Engineer: The target is a bacterial DUF3168 domain-containing protein: MIKNLVQTTLDSALSGKDILVHDQTKSGDDASQYVVYSQSGDSEESFADDVPVMKKASISLKYYYRGSLVNTYAGRQAVRANEELIEASMSAAGFDLPFGKLDAGDVDDIGYFVTVFEFEYMRVI
The starting antibody Fv, numbered sequentially along each chain, is: VH: EVQLVESGGGLVQPGGSLRLSCAASGFTSIISETHWVRQAPGKGLEWVAYIVTYTGGTSYADSVKGRFTISADTSKNTAYLQMNSLRAEDTAVYYCARFQISPGGIELYWGQGTLVTVSS VL: DIQMTQSPSSLSASVGDRVTITCRASQSIDFYLAWYQQKPGKAPKLLIYSADLLQSGVPSRFSGSRSGTDFTLTISSLQPEDFATYYCQQDRFFRRHGTFGQGTKVEIK

Co-folded model of the target and the binder:
Amino acid sequence: MIKNLVQTTLDSALSGKDILVHDQTKSGDDASQYVVYSQSGDSEESFADDVPVMKKASISLKYYYRGSLVNTYAGRQAVRANEELIEASMSAAGFDLPFGKLDAGDVDDIGYFVTVFEFEYMRVI
Amino acid sequence: EVQLVESGGGLVQPGGSLRLSCAASGFTSIISETHWVRQAPGKGLEWVAYIVTYTGGTSYADSVKGRFTISADTSKNTAYLQMNSLRAEDTAVYYCARFQISPGGIELYWGQGTLVTVSS
Amino acid sequence: DIQMTQSPSSLSASVGDRVTITCRASQSIDFYLAWYQQKPGKAPKLLIYSADLLQSGVPSRFSGSRSGTDFTLTISSLQPEDFATYYCQQDRFFRRHGTFGQGTKVEIK
């Protein structure tokens, strides 16, 4: 359910761009940029005495892009615009980004730079 | 065509209450967030509150916490700002603003504003 | 709270002039800064988001830049329709609290 919201949100936000959104694993090769997300946790949160327990879903989202895309100013601007679309659309869907995003560089040593988003979603049980 | 229309402004005495409405039309995204921003006469912009229409999540500026309540009625495509315990410093034009995510990117739409005057 | 200090508070310029407005954040806000234009009696209009990303439909004579906590809006050749008040805002508008700067009124000399 929460993953369906993530998928729908990102497909809509990135419509018309050449950016595929994958649940857990990438399904294609040679893409210049793509998104992979996974649910990294689901925990009970936000107790009030006699009121229902809240739950927190954690979504790890990674936006991958080839280093060659950011060799120009225009390319760097395009990547940042995509990051803003991801963050804004997830916020509008009710996700929080408490620690901001992290530019992790080519952390996997695969020729892609990555921006990491650790989103959180609070809901009533 | 996308439209936001505020209503409900007027003259009210200190300590009084007022409810503003922000009626939306032409929005195609089910994912939305509506904000209230106010501007006192001759002054700058001040953010007041937001609501995530899909989830009902809200947040408020410190200056209005406990006095103002933002809500939404999705069946009417309308957000509301209930303002209680009004003070003279709440006198302002109140704008609603809402964004839409579309193939062309993020668009931010504004209403034309509604005037609230808090005076004895 | 993050405070946004805008300068100058007003300026006079002629059509064709290069106009520069600055905004300083009281602490790091990364690239999260927006610029708005507001004409008398009208709602604000978003010009620039994420420090230097030009909003769709905004003329290319508008540009933004960042140096640390200092942000700049530049109008490369002022046009008659650019006579307005300009605000910066910490661009967490989509996410939560965003403090506006005090505004800069641009008047045609």
How does it sit?

Analyst: Mainly along the target helix running through R80, E84, A88 and A92. VH I31, F99, I101 and I106 cover its alanine-rich stretch. VL takes the polar side, where its Y32 hydrogen-bonds to target E87 and its D52 forms a salt bridge with target R80. All structures and outcomes here are computed predictions, judged at the interface, rather than measurements.

Engineer: What does F to Y at VL position 31, in CDR-L1, do?

Analyst: The modelled interface improves greatly, and this becomes the baseline. Phenylalanine has no lasting contact, whereas tyrosine lies against target R80. Its hydroxyl may suit the ring to these polar surroundings.

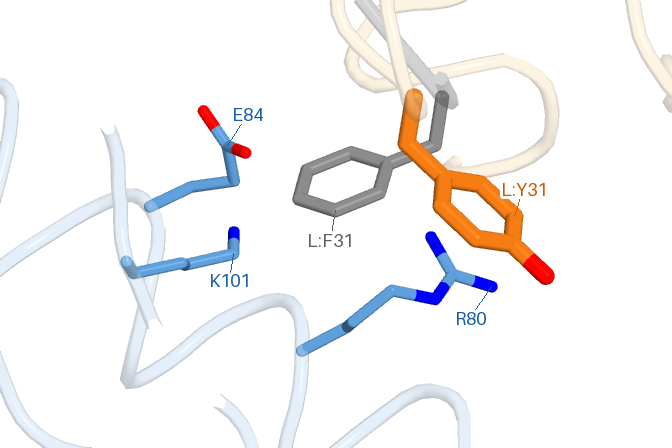
VL F (gray) to Y (orange) at position 31, with target R80, E84 and K101 in blue. Throughout, dashed lines are the polar contacts of just the one model drawn; a bond that most other predictions lack is treated as absent in the text.

Engineer: Next come E to Q at VH position 33 and, in VL, Y to N at 31 and R to V at 92.

Analyst: That underperforms in silico and is dropped. VH Q33 adds a hydrogen bond to the backbone of target S91, and VL V92 skims target E84. VL N31 only grazes target R80, so losing the ring is a plausible cause, though not an isolated one.

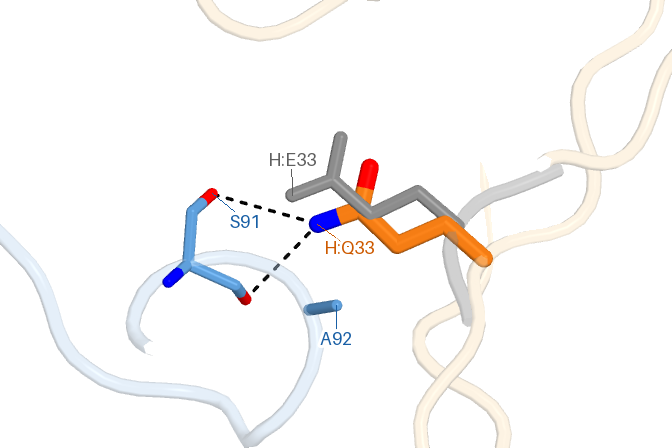
VH E to Q at position 33, with target S91 and A92.

Engineer: And S to T at VH position 32, in CDR-H1?

Analyst: The modelled interface holds level, so serine stays. Either residue merely brushes target A92. A salt bridge appears between VL R92 and target E87, without evident benefit.

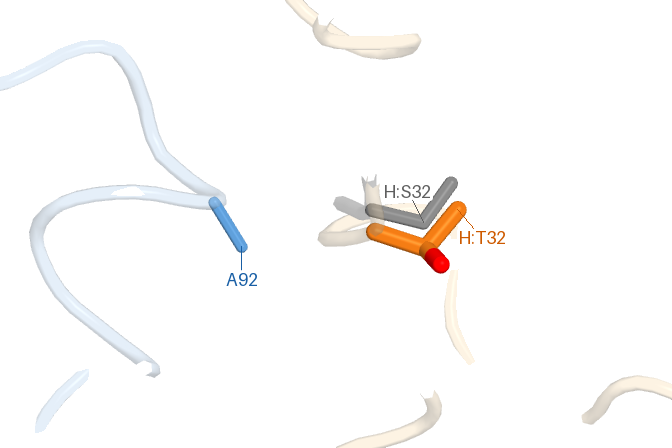
VH S to T at position 32, with target A92.

Engineer: What about, in VL, Y to W at position 31, Y to L at framework position 49 and F to Y at 94?

Analyst: It underperforms badly in silico. The original rings rest on target R80, E84 and A88, respectively. The variant cannot be placed reliably, so contacts cannot identify the cause.

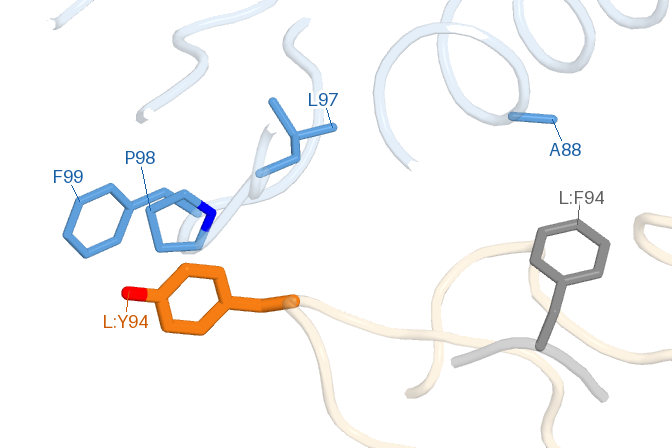
VL F to Y at position 94, overlaid on the baseline pose, with target A88, L97, P98 and F99.

Engineer: Now VH takes E to D at position 33 and P to V at 103, and VL takes L to W at 53.

Analyst: The modelled interface deteriorates sharply, leaving no dependable pose. Tryptophan might crowd the spot VL L53 fills against target Q77, R80 and A81, or the shorter aspartate might miss target S91. Both are conjectures.

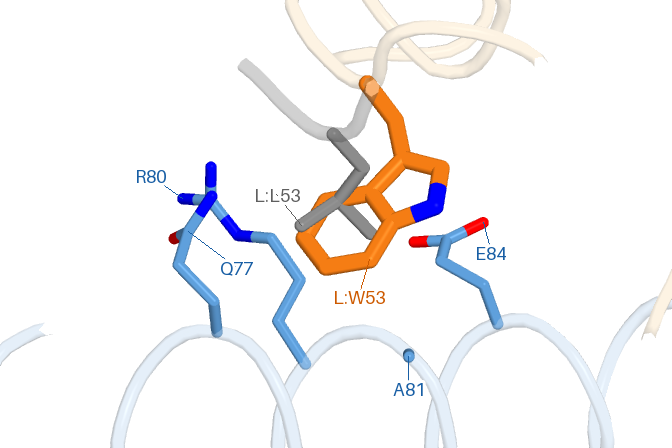
VL L to W at position 53, with target Q77, R80, A81 and E84.

Engineer: How about S to D at VH position 32, V to N at VH 52 and R to Y at VL 92?

Analyst: This step underperforms heavily in silico, and the antibody sits differently. VH 52 trades light contact around target A92 for hydrogen bonds to A13 and S15, while the other new residues find no stable partner. New hydrogen bonds need not mean a better interface.

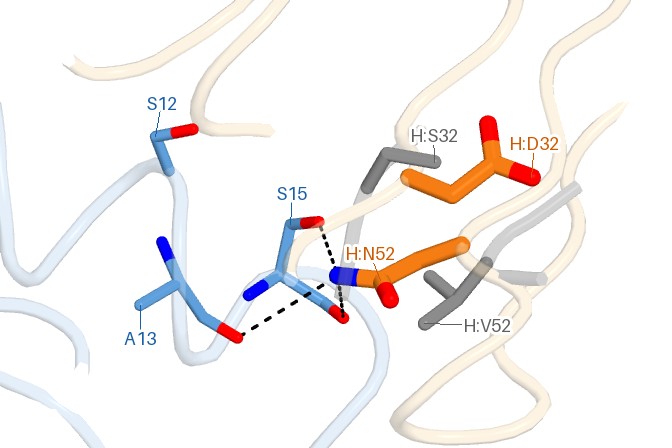
VH V to N at position 52 and S to D at 32, with target S12, A13 and S15, the baseline overlaid on the new pose.

Engineer: Then Y to E at VH position 54, D to L at VL 52 and R to K at VL 92?

Analyst: The modelled interface deteriorates. VL L52 keeps the backbone hydrogen bond to target Q77 but loses aspartate's salt bridge to R80 and hydrogen bond to Y73. VH 54 also leaves target L5, and VH E33 loses its bond to target S91. Any of these losses could contribute.

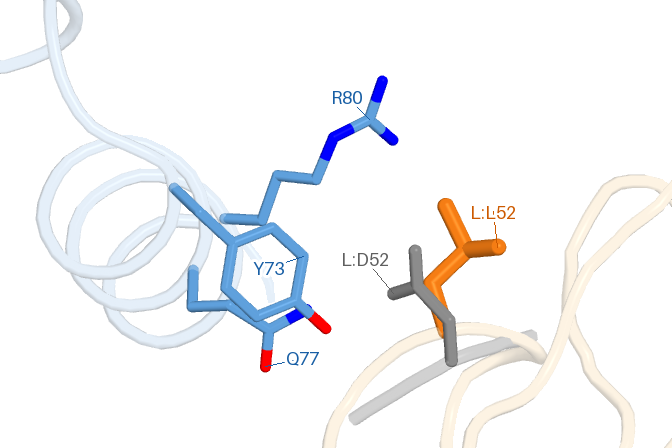
VL D to L at position 52, with target Y73, Q77 and R80.

Engineer: What follows from I to L at VH position 31, G to K at VH 57 and F to Y at VL 94?

Analyst: It outperforms the baseline in silico, and all three substitutions carry forward. VH L31 keeps target A92 and A93 and reaches T9. In CDR-H2, where glycine has no steady partner, K57 meets target G94 and forms a salt bridge with D96. In CDR-L3, Y94 retains target A88, spreads over E87 and S91, and hydrogen-bonds to E84. Each looks useful, but the credit cannot be divided.

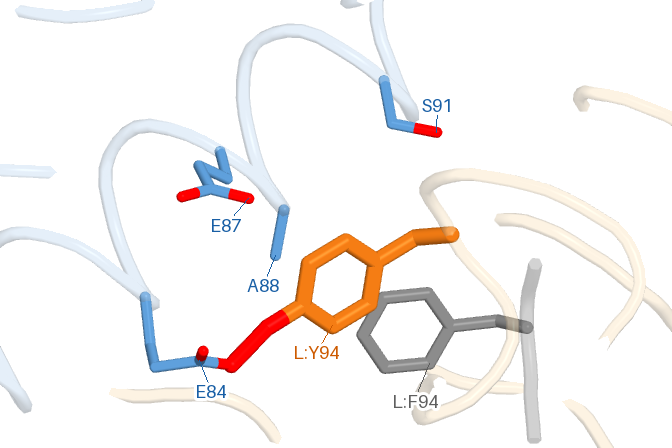
VL F to Y at position 94, with target E84, E87, A88 and S91.

Engineer: And Y to R at VL position 32?

Analyst: It ties in silico, so tyrosine remains. The hydrogen bond to target E87 becomes a salt bridge, but arginine sits near positive target K101, and VL D91 is now close to negative target E87. Repulsion may cancel the gain.

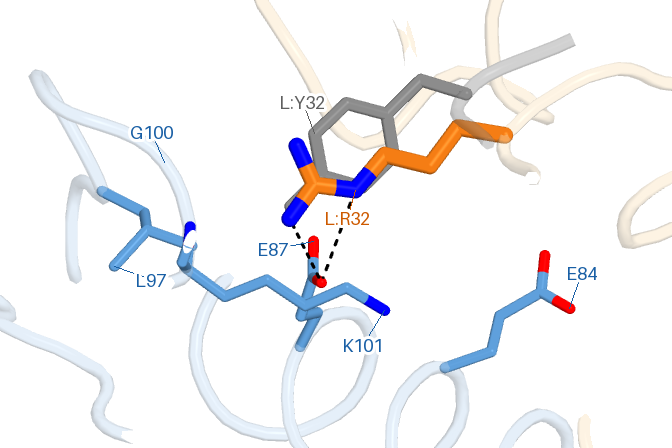
VL Y to R at position 32, with target E84, E87 and K101.

Engineer: Next are T to I at VH position 55, I to F at VH 101 and Y to W at VL 94.

Analyst: A steep deterioration of the modelled interface follows, with no trustworthy placement. In the baseline, VH I101 nestles against target A13, A88 and S89, and VL Y94 also meets A88. Larger side chains may not fit there, though that is untested individually.

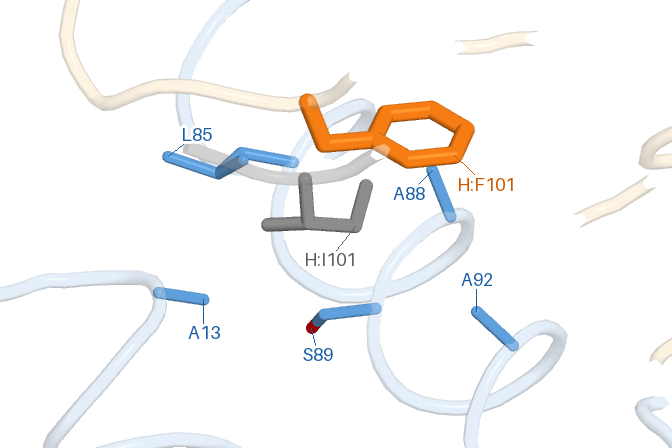
VH I to F at position 101, overlaid on the baseline pose, with target A13, A88 and S89.

Engineer: What does E to Q at VH position 33 do alone?

Analyst: The modelled interface is about as good, and glutamate stays. Both residues hydrogen-bond to target S91, so the charge seems dispensable. This points toward the VL substitutions in the earlier step containing it, although the baseline differs.

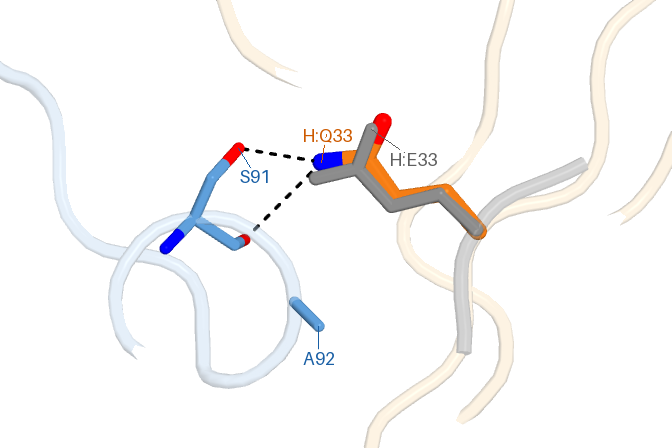
VH E to Q at position 33, with target S91 and A92.

Engineer: Consider I to V at VH position 30, K to Y at VH 57 and L to H at VL 53.

Analyst: That underperforms by a wide margin in silico and shifts the pose. VH 57 loses its salt bridge to target D96 and lies by S15 and G16. VL H53 gives up leucine's contacts with target Q77, R80 and A81. Either loss might unseat the antibody.

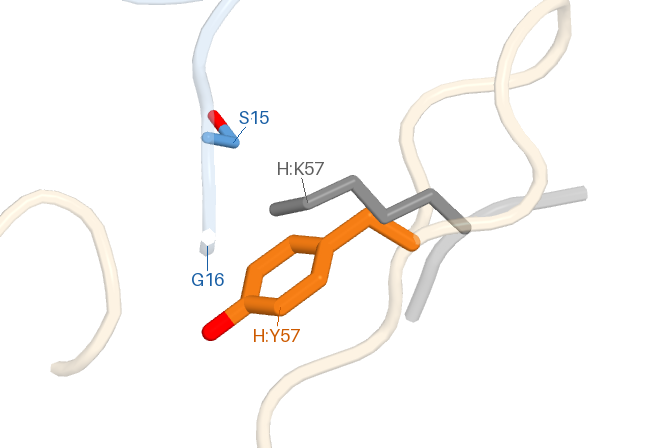
VH K to Y at position 57, with target S15 and G16, the baseline overlaid on the new pose.

Engineer: And S to L at VH position 32?

Analyst: Here the modelled interface deteriorates. Leucine, like serine, only skims target A92, so local contacts do not explain it. Elsewhere VH I106 loses target E84 while VH T55 regains target Y121, suggesting an indirect effect.

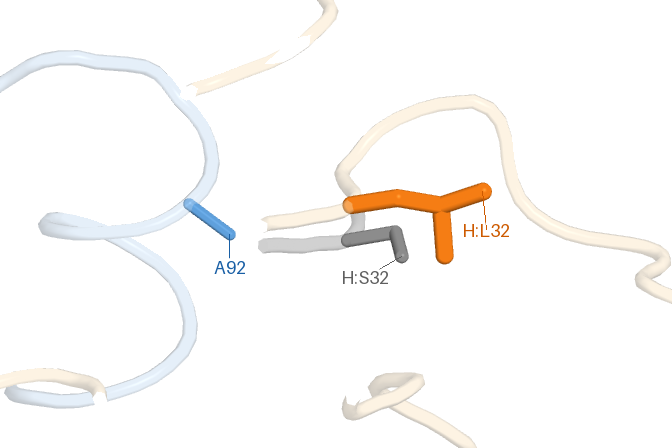
VH S to L at position 32, with target A92.

Engineer: What of G to D at VH position 104, with S to M at VL 50 and L to F at VL 53?

Analyst: In silico, it underperforms severely. In CDR-H3, D104 loses glycine's backbone hydrogen bond to target A13, and VH I101 loses A13 too. VL M50 keeps its backbone bond to target R80 but lacks serine's side-chain bond, while VL F53 retains leucine's partners. The lost hydrogen bonds may matter most.

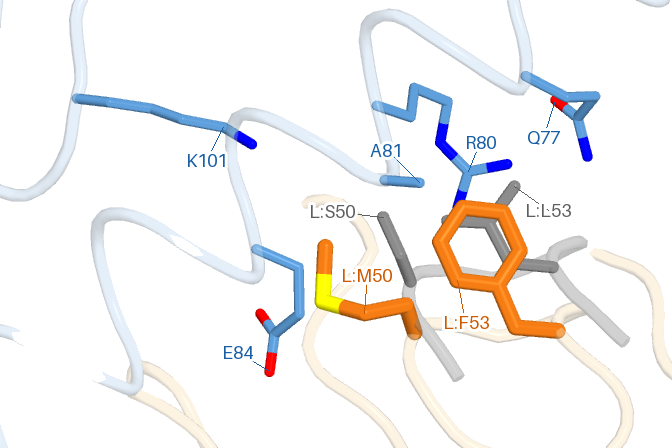
VL L to F at position 53 and S to M at 50, with target Q77, R80, A81 and E84.

Engineer: How do V to P at VH position 52, G to M at VH 104 and Y to D at VL 94 fare?

Analyst: The modelled interface deteriorates greatly, and the placement is uncertain. Aspartate would replace a well-connected ring with negative charge near target E84 and E87. Adding proline or removing glycine could also distort the VH loops.

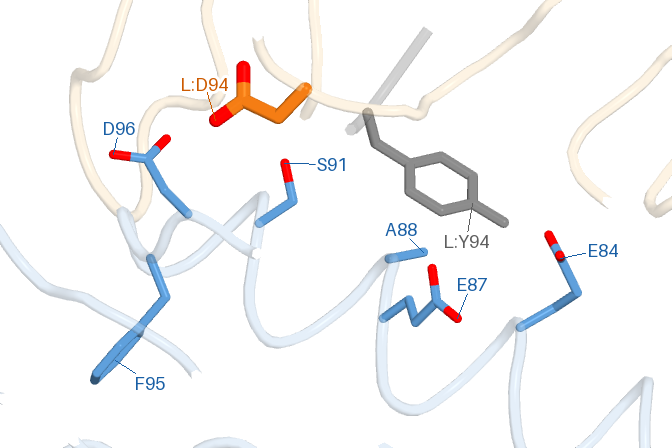
VL Y to D at position 94, overlaid on the baseline pose, with target E84, E87, A88 and S91.

Engineer: Which design is best overall?

Analyst: The one carrying VH L31 and K57 with VL Y31 and Y94: VH: EVQLVESGGGLVQPGGSLRLSCAASGFTSILSETHWVRQAPGKGLEWVAYIVTYTGKTSYADSVKGRFTISADTSKNTAYLQMNSLRAEDTAVYYCARFQISPGGIELYWGQGTLVTVSS VL: DIQMTQSPSSLSASVGDRVTITCRASQSIDYYLAWYQQKPGKAPKLLIYSADLLQSGVPSRFSGSRSGTDFTLTISSLQPEDFATYYCQQDRFYRRHGTFGQGTKVEIK
It far outperforms the start in silico, with moderate confidence in its predicted interface.

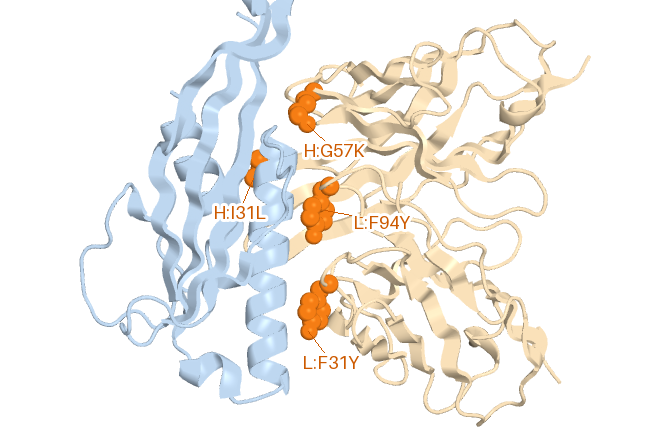
The final complex, with the target pale blue, the binder pale orange and substituted side chains as orange spheres.

Engineer: So what does this target want?

Analyst: Around target R80, the predictions favor tyrosine at VL 31, the only gain traced to a single substitution, alongside hydrogen-bonding S50, acidic D52 and aliphatic L53 in VL. Near target E84 and E87 they favor hydrogen-bond donors, such as VL Y94 and Y32. The target's alanine-rich patch suits aliphatic VH L31, V52, I101 and I106. Glutamate or glutamine at VH 33 serves target S91, lysine at VH 57 pairs with target D96, and glycine at VH 104 meets the backbone of target A13.

The predictions disfavor leucine at VH 32. Less certainly, since these changes come in groups, they discourage enlarging VH 101 or 104, removing the polar partners of target R80, and placing an acid at VL 94.